An arginine-rich patch asks two things of a binder. Each arginine ends in a positive charge that can pair with an acid, but that charge sits on a long, partly nonpolar stalk that can lie against hydrophobic side chains. Our site on the ribonuclease VapC from Methanomicrobiales poses this problem, with arginines spread over helices, loops and a strand, among glycines that leave the backbone exposed.

The target sequence: MPTLDTSLLVDLIRHDPEAMRTLEAMEQEGLPLATTSINILELYRGAFLSASAQENIREVEAIIQALIELPVTDETYRIFGALAAELRGNGRPIGDFDEVIAAITLAGDGEIVTRDRHFTRVPGLRVRTY

The starting nanobody: QVQLQESGGGLVQAGGSLRLSCAASGRTDSIIDVGWFRQAPGTEREFVAAIDWEDGSTYYADSVKGRFTISIDKAKNTVYLQMNSLKPEDTAVYYCAALAYGTDGVSTDYWGQGTQVTVSS

This is the structural model for those sequences.
Amino acid sequence: MPTLDTSLLVDLIRHDPEAMRTLEAMEQEGLPLATTSINILELYRGAFLSASAQENIREVEAIIQALIELPVTDETYRIFGALAAELRGNGRPIGDFDEVIAAITLAGDGEIVTRDRHFTRVPGLRVRTY
Amino acid sequence: QVQLQESGGGLVQAGGSLRLSCAASGRTDSIIDVGWFRQAPGTEREFVAAIDWEDGSTYYADSVKGRFTISIDKAKNTVYLQMNSLKPEDTAVYYCAALAYGTDGVSTDYWGQGTQVTVSS
Repeated sequence: MPTLDTSLLVDLIRHDPEAMRTLEAMEQEGLPLATTSINILELYRGAFLSASAQENIREVEAIIQALIELPVTDETYRIFGALAAELRGNGRPIGDFDEVIAAITLAGDGEIVTRDRHFTRVPGLRVRTY
Repeated sequence: QVQLQESGGGLVQAGGSLRLSCAASGRTDSIIDVGWFRQAPGTEREFVAAIDWEDGSTYYADSVKGRFTISIDKAKNTVYLQMNSLKPEDTAVYYCAALAYGTDGVSTDYWGQGTQVTVSS
């Protein structure tokens, strides 16, 4: 159950052709559509910061109704700690939210769909770009 | 898939300078970043510096900031580490490492053989 990253979800809201093709391919493969609680937080933050907040909030709420939400679990805590230390120790920073998203993903299927190439710095994470 | 060859190591007096080179070959279009690591006898390998292959962003360990500069020549697929104001504590085997994206969607580290740097007092 691949994680749909914030960049993909925003692109889907904006009807980006590459994002829409990627979603169609995943649906034809029978893959469930999932994202993390952190990605949902990022969507809401982006909507409230926007000039069209009310409209963007409605779009966010509509898209998340179709998604499975992947939470932080007990396994996530250790994965996050080890990942954060490794990335900083090797000069590969990706940002705190992206570290949590990566840890949640690694605790599950280990695949993320994103336009953010910084995720390729995460050991063991499969990254599908579009 | 990616091969790395370090060069430029040697003996230098404290306060001196040395430039290390890391020549990449193979599937260099898959490289995400290149970094330098070092290991002195009886210690764990430590991070020194890294550079993003695409955008050139650089990162440094605190112990080398202001003294070392990492750079890239994309035409030659070569990463350089300019080491200035060298100290005896910089004595180590220096390794070049590249993180590269595989066809399976998973990144993998590729390592060079290492080059010795010795700083005499």

Numbering runs sequentially along each chain and follows no antibody scheme. Nothing here has been measured: the structures and all effects on binding are computed. Each variant is made from the best design so far, the baseline, and compared with it. Mutations are always in the binder.

## Variant 1: I32L

With I32L, the predicted affinity for the target falls. In CDR1, I32 rests against the target's T120, whereas the leucine variant cannot be placed reliably. The two residues are the same size, so shape is the likely issue: leucine branches farther from the backbone. The starting design remains the baseline.

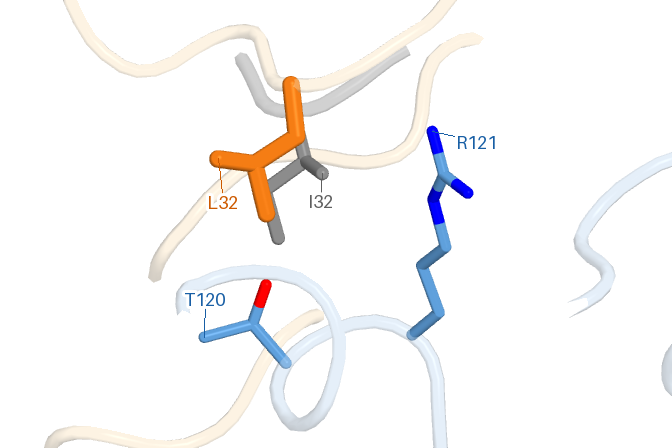
I32L near the target's T120 and R121, with the old side chain in gray, the new one in orange and target residues in blue. In every panel, a dashed line is a polar contact in that particular model; the text follows the consensus of the predictions, so the two can differ.

## Variant 2: Y101W and S107W

After Y101W and S107W, the binder is expected to show a large loss in affinity. Both positions are in CDR3. Y101 lies against the target's T120 and V127 and hydrogen bonds to the V127 backbone, while S107 bonds to the T120 backbone. Tryptophan removes both hydroxyls and adds bulk, though either mutation could explain why no convincing complex emerges. Neither is kept.

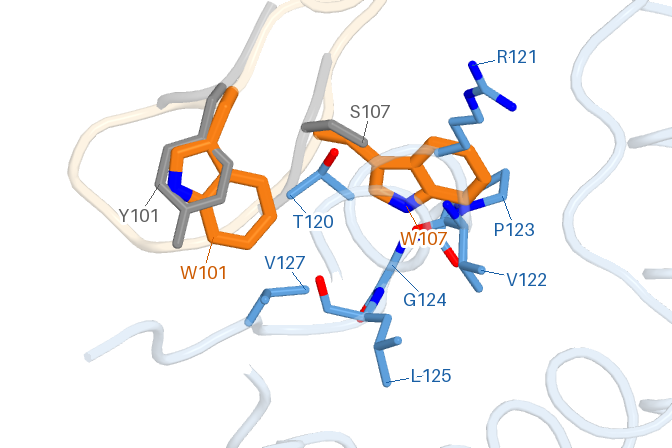
S107W and Y101W laid onto the baseline pose, near target residues T120 to L125 and V127.

## Variant 3: D33M and Y59E

D33M and Y59E probably leave the binder gripping the target far more tightly, by prediction. In CDR1, D33 forms a salt bridge with the target's R92; methionine gives that up and lies against both R92 and R121, plausibly using their nonpolar stalks. In CDR2, E59 touches the target's G91 and P93 just as tyrosine does, and its negative charge may suit the basic surroundings. The credit cannot be divided, and both mutations enter the baseline.

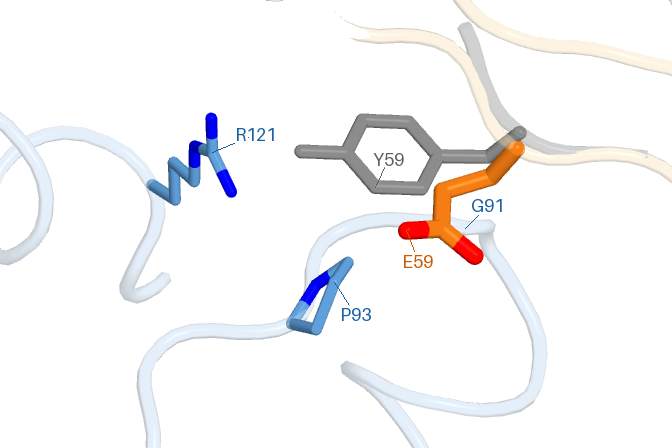
Y59E beside the target's G91, P93 and R121.

## Variant 4: E54L and L99I

Assuming the binder acquires E54L and L99I, the modelled complex will be much less stable. In the baseline, E54 of CDR2 touches the target's R117, and L99 of CDR3 sits against R92 and R121. The variant has no dependable binding position. Losing an acid beside R117 could be responsible, as could reshaping the side chain that meets the other arginines. Both mutations are dropped.

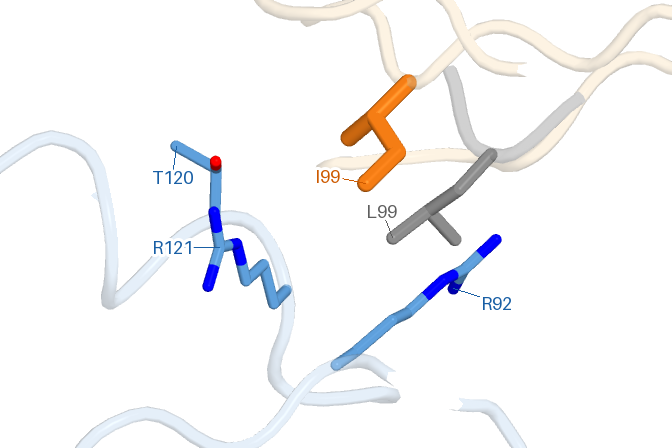
L99I with the target's R92, T120 and R121.

## Variant 5: I32Y and D109L

Together, I32Y and D109L are predicted to weaken binding severely. Tyrosine puts a large ring where I32 meets the target's T120, and leucine removes the salt bridge from D109 in CDR3 to the target's R92. With no trustworthy structure for the variant, crowding and lost charge both remain possible causes. The baseline stands.

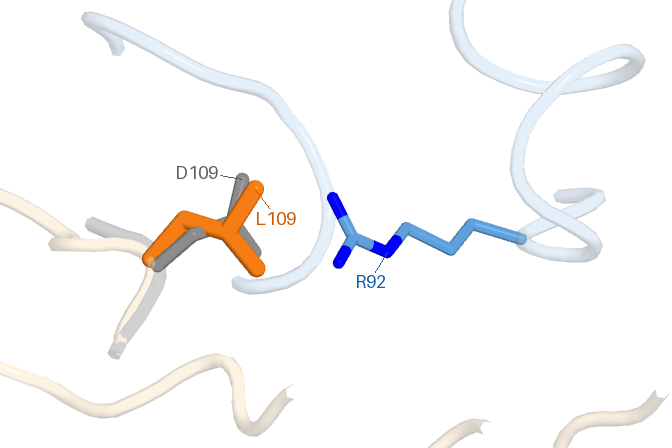
D109L laid onto the baseline pose beside the target's R92.

## Variant 6: A50P and V106L

With A50P and V106L, the computed affinity stays about where it was. In CDR2, A50 only grazes the target's N90 and G91, while proline settles against G91. In CDR3, V106 touches the target's G124, and leucine reaches R126 as well. Elsewhere, however, the binder's E59 loses contact with P93, and its S107 loses the hydrogen bond to the T120 backbone. Gains and losses may cancel, and the pair is not carried forward.

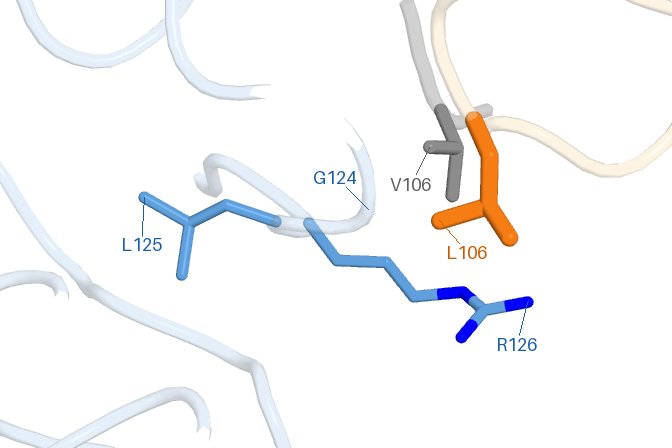
V106L next to the target's G124, L125 and R126.

## Variant 7: G105S and S107D

After G105S and S107D, the model expects a steep loss in affinity relative to the baseline. There, G105 just brushes the target's R126, and S107 hydrogen bonds to the backbone of T120 and V122. Aspartate cannot donate a hydrogen bond as a serine hydroxyl does, and replacing glycine may strain CDR3. Either might explain why the variant's placement is uncertain. Neither mutation is retained.

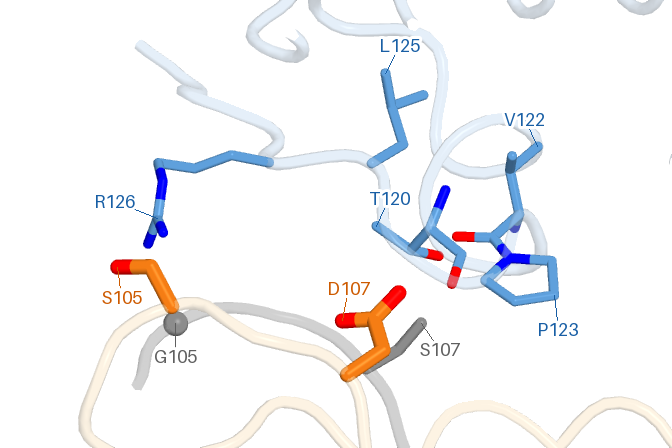
S107D and G105S laid onto the baseline pose, near the target's T120, V122, P123, L125 and R126.

## Variant 8: D55G and G105E

D55G and G105E probably leave the binder holding on far less tightly in the model. Glycine removes the salt bridge between D55 in CDR2 and the target's R117. Glutamate at 105 offers an acid near the target's R126, but costs the loop its compact, flexible glycine. No reliable complex results, so the causes cannot be separated. The baseline is unchanged.

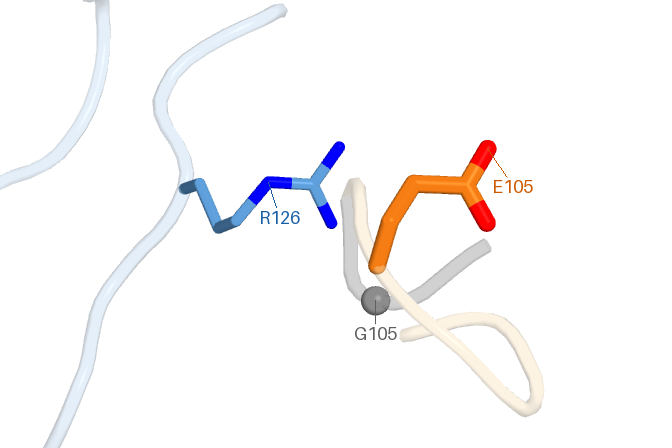
G105E laid onto the baseline pose beside the target's R126.

## Variant 9: E59T and V106S

Assuming the binder takes on E59T and V106S, the predicted complex will be far less stable. Threonine is shorter than the glutamate that reaches the target's G91 and P93, and it has no charge. Serine offers the target's G124 less nonpolar surface than valine. Either change could loosen the interface, and the model finds no secure fit. Both are discarded.

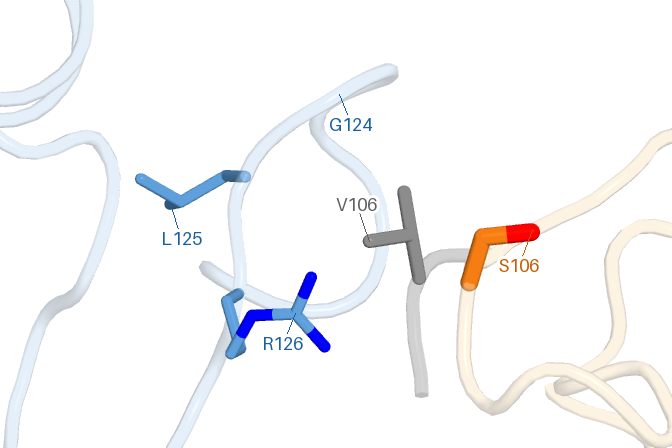
V106S laid onto the baseline pose, near the target's G124, L125 and R126.

## Variant 10: L99E and D104E

L99E and D104E greatly weaken predicted binding. An acid might seem a natural partner for the target's R92 and R121, but L99 meets them through nonpolar contact, and a charge there may be costly to bury. D104, also in CDR3, bonds to the target's R126 through its backbone, which does not explain why a longer side chain would matter. The variant docks unconvincingly and is set aside.

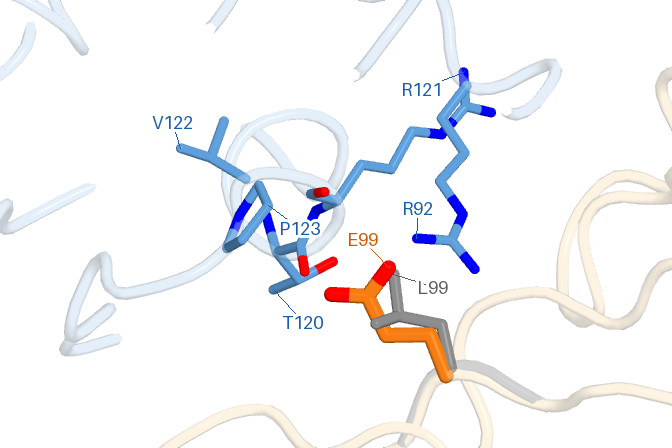
L99E laid onto the baseline pose, among the target's R92 and T120 to P123.

## Variant 11: D52Q

With D52Q, the predicted affinity falls sharply. In CDR2, D52 forms salt bridges with the target's R117 and R121. Glutamine is longer and neutral, so it can hydrogen bond but cannot balance their charge. That probably explains why this mutation alone leaves the model unsure of the complex. D52 stays.

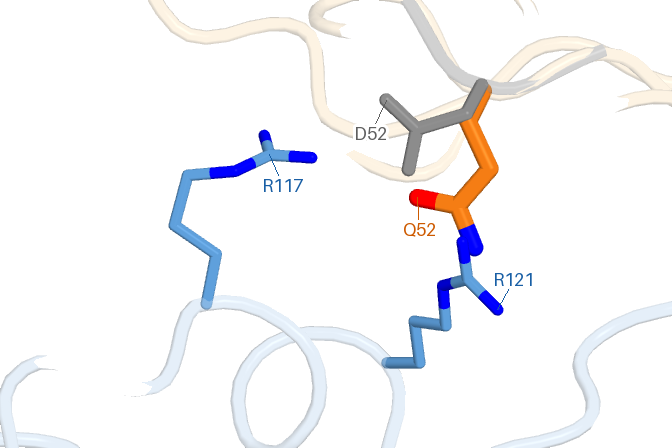
D52Q laid onto the baseline pose, with the target's R117 and R121.

## Variant 12: V106N

After V106N, the binder is predicted to show a large loss in affinity. Valine's nonpolar contact with the target's G124 gives way to a polar amide, and no well-defined complex is found. Leucine was tolerated here alongside A50P, while serine was part of a much weaker design in the model. This suggests a need for a hydrophobic side chain, and V106 stays.

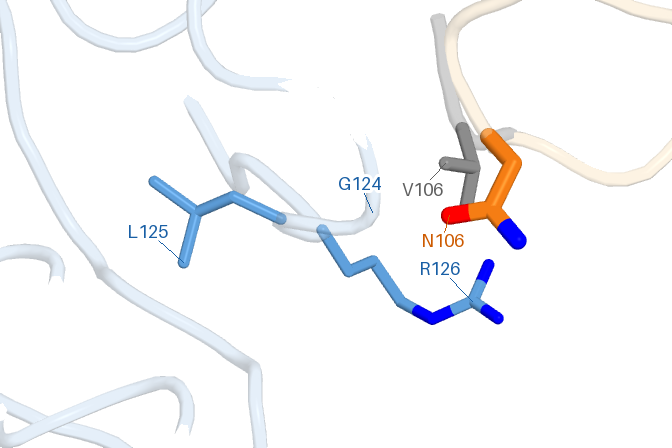
V106N laid onto the baseline pose, near the target's G124, L125 and R126.

## Variant 13: D55Y

D55Y probably leaves the binder attached much less tightly, going by the computed result. The salt bridge to the target's R117 is lost, and although an aromatic ring can stack on arginine, no credible arrangement appears. Both glycine and tyrosine remove this charge, making it a plausible common cause. The aspartate is kept.

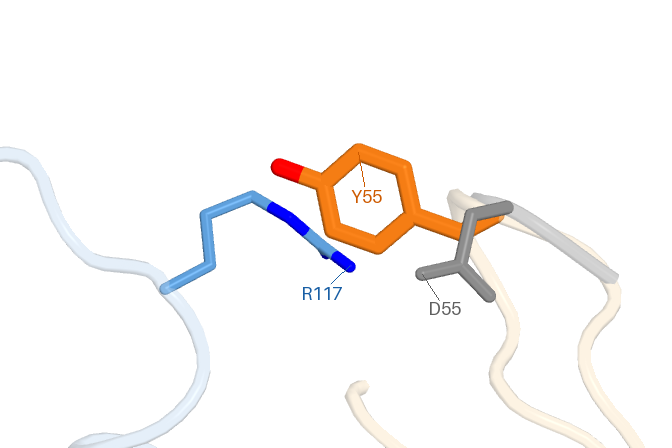
D55Y laid onto the baseline pose beside the target's R117.

## Variant 14: E54Y

Assuming the binder acquires E54Y, the complex is expected to be much less stable. E54 touches the target's R117 without a salt bridge, yet the tyrosine variant cannot be positioned with confidence. As with the earlier leucine, the missing charge may matter, since an acid can attract arginine without pairing directly. The baseline holds.

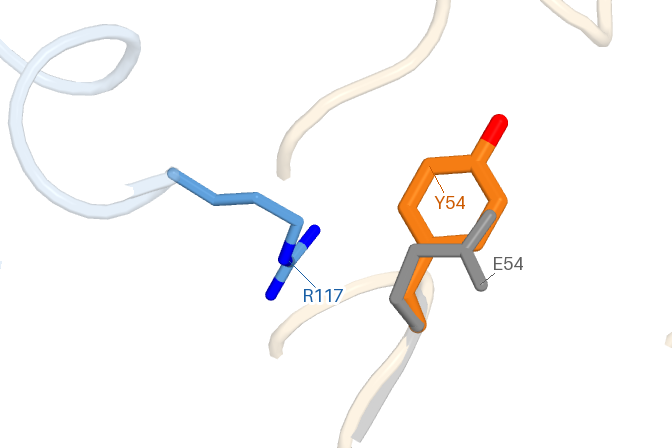
E54Y laid onto the baseline pose beside the target's R117.

## Variant 15: I32V

I32V strengthens predicted binding to the target. Valine touches the target's T120 just as isoleucine does, so the contacts alone do not explain the gain. It keeps the branch near the backbone and is one carbon smaller. Together with the leucine and tyrosine results, this suggests that space here is tight. V32 joins the baseline.

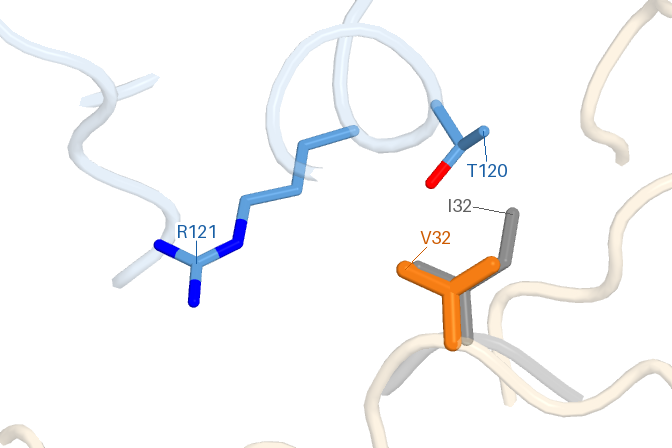
I32V near the target's T120 and R121.

## Variant 16: Y101L and V106I

With Y101L and V106I, the predicted affinity rises. Leucine keeps the contact with the target's T120 but gives up tyrosine's contact and hydrogen bond with V127. V106 touches the target's G124 and R126 in the current baseline, and isoleucine does the same with more nonpolar surface. A snugger fit at either position could account for the gain. Both mutations are kept.

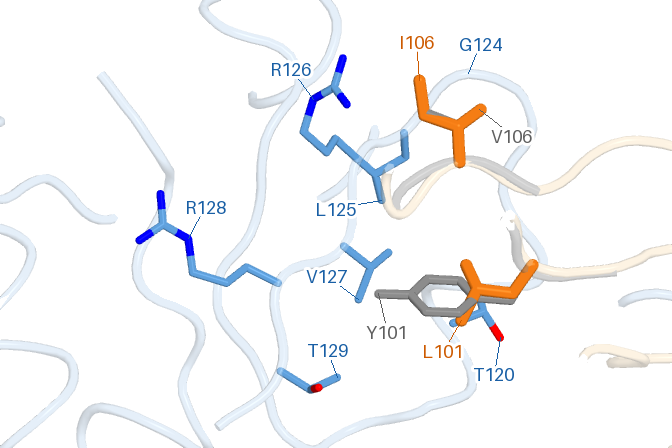
V106I and Y101L alongside the target's T120 and G124 to T129.

## What this target wants

The best design carries I32V, D33M, Y59E, Y101L and V106I. It is predicted to bind far better than the start, with a confidently modelled interface.

Its sequence: QVQLQESGGGLVQAGGSLRLSCAASGRTDSIVMVGWFRQAPGTEREFVAAIDWEDGSTEYADSVKGRFTISIDKAKNTVYLQMNSLKPEDTAVYYCAALALGTDGISTDYWGQGTQVTVSS

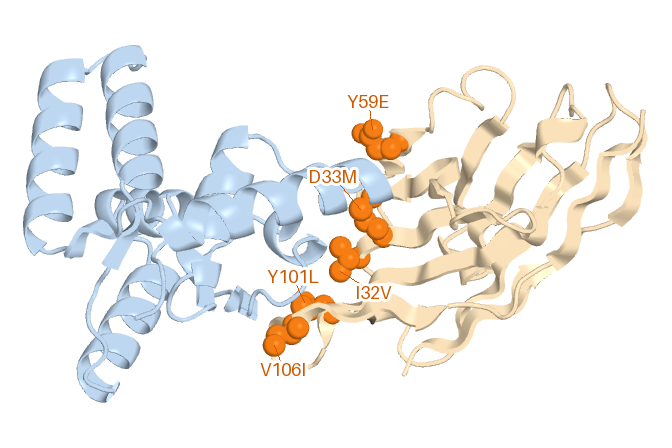
The whole final complex, with the target in pale blue, the binder in pale orange and side chains that differ from the start as orange spheres.

The predictions favor meeting the target's arginines with both charge and nonpolar surface. Acids belong at binder positions 52, 54 and 55, near R117, with D52 also pairing with R121. D55 matters when mutated alone, although its salt bridge is absent from the final model. D109 pairs with the target's R92, while M33 and L99 give R92 and R121 hydrophobic partners.

Elsewhere the predictions favor modest aliphatic side chains: valine at 32 and leucine at 101 against the target's T120, and isoleucine at 106 against G124 and R126. The binder's E59 covers G91 and P93. Its framework residues F37 and F47, never varied, lie against the stretch from G89 to G91. In CDR3, the backbones of D104 and G105 bond to the target's R126 and V127, and S107 bonds to the T120 backbone.

The clearest things to avoid are neutralizing the CDR2 acids, putting leucine or probably anything larger at 32, and making 106 polar. Replacing L99, G105, S107 or D109 also looks risky in the models, though each was changed only alongside another mutation.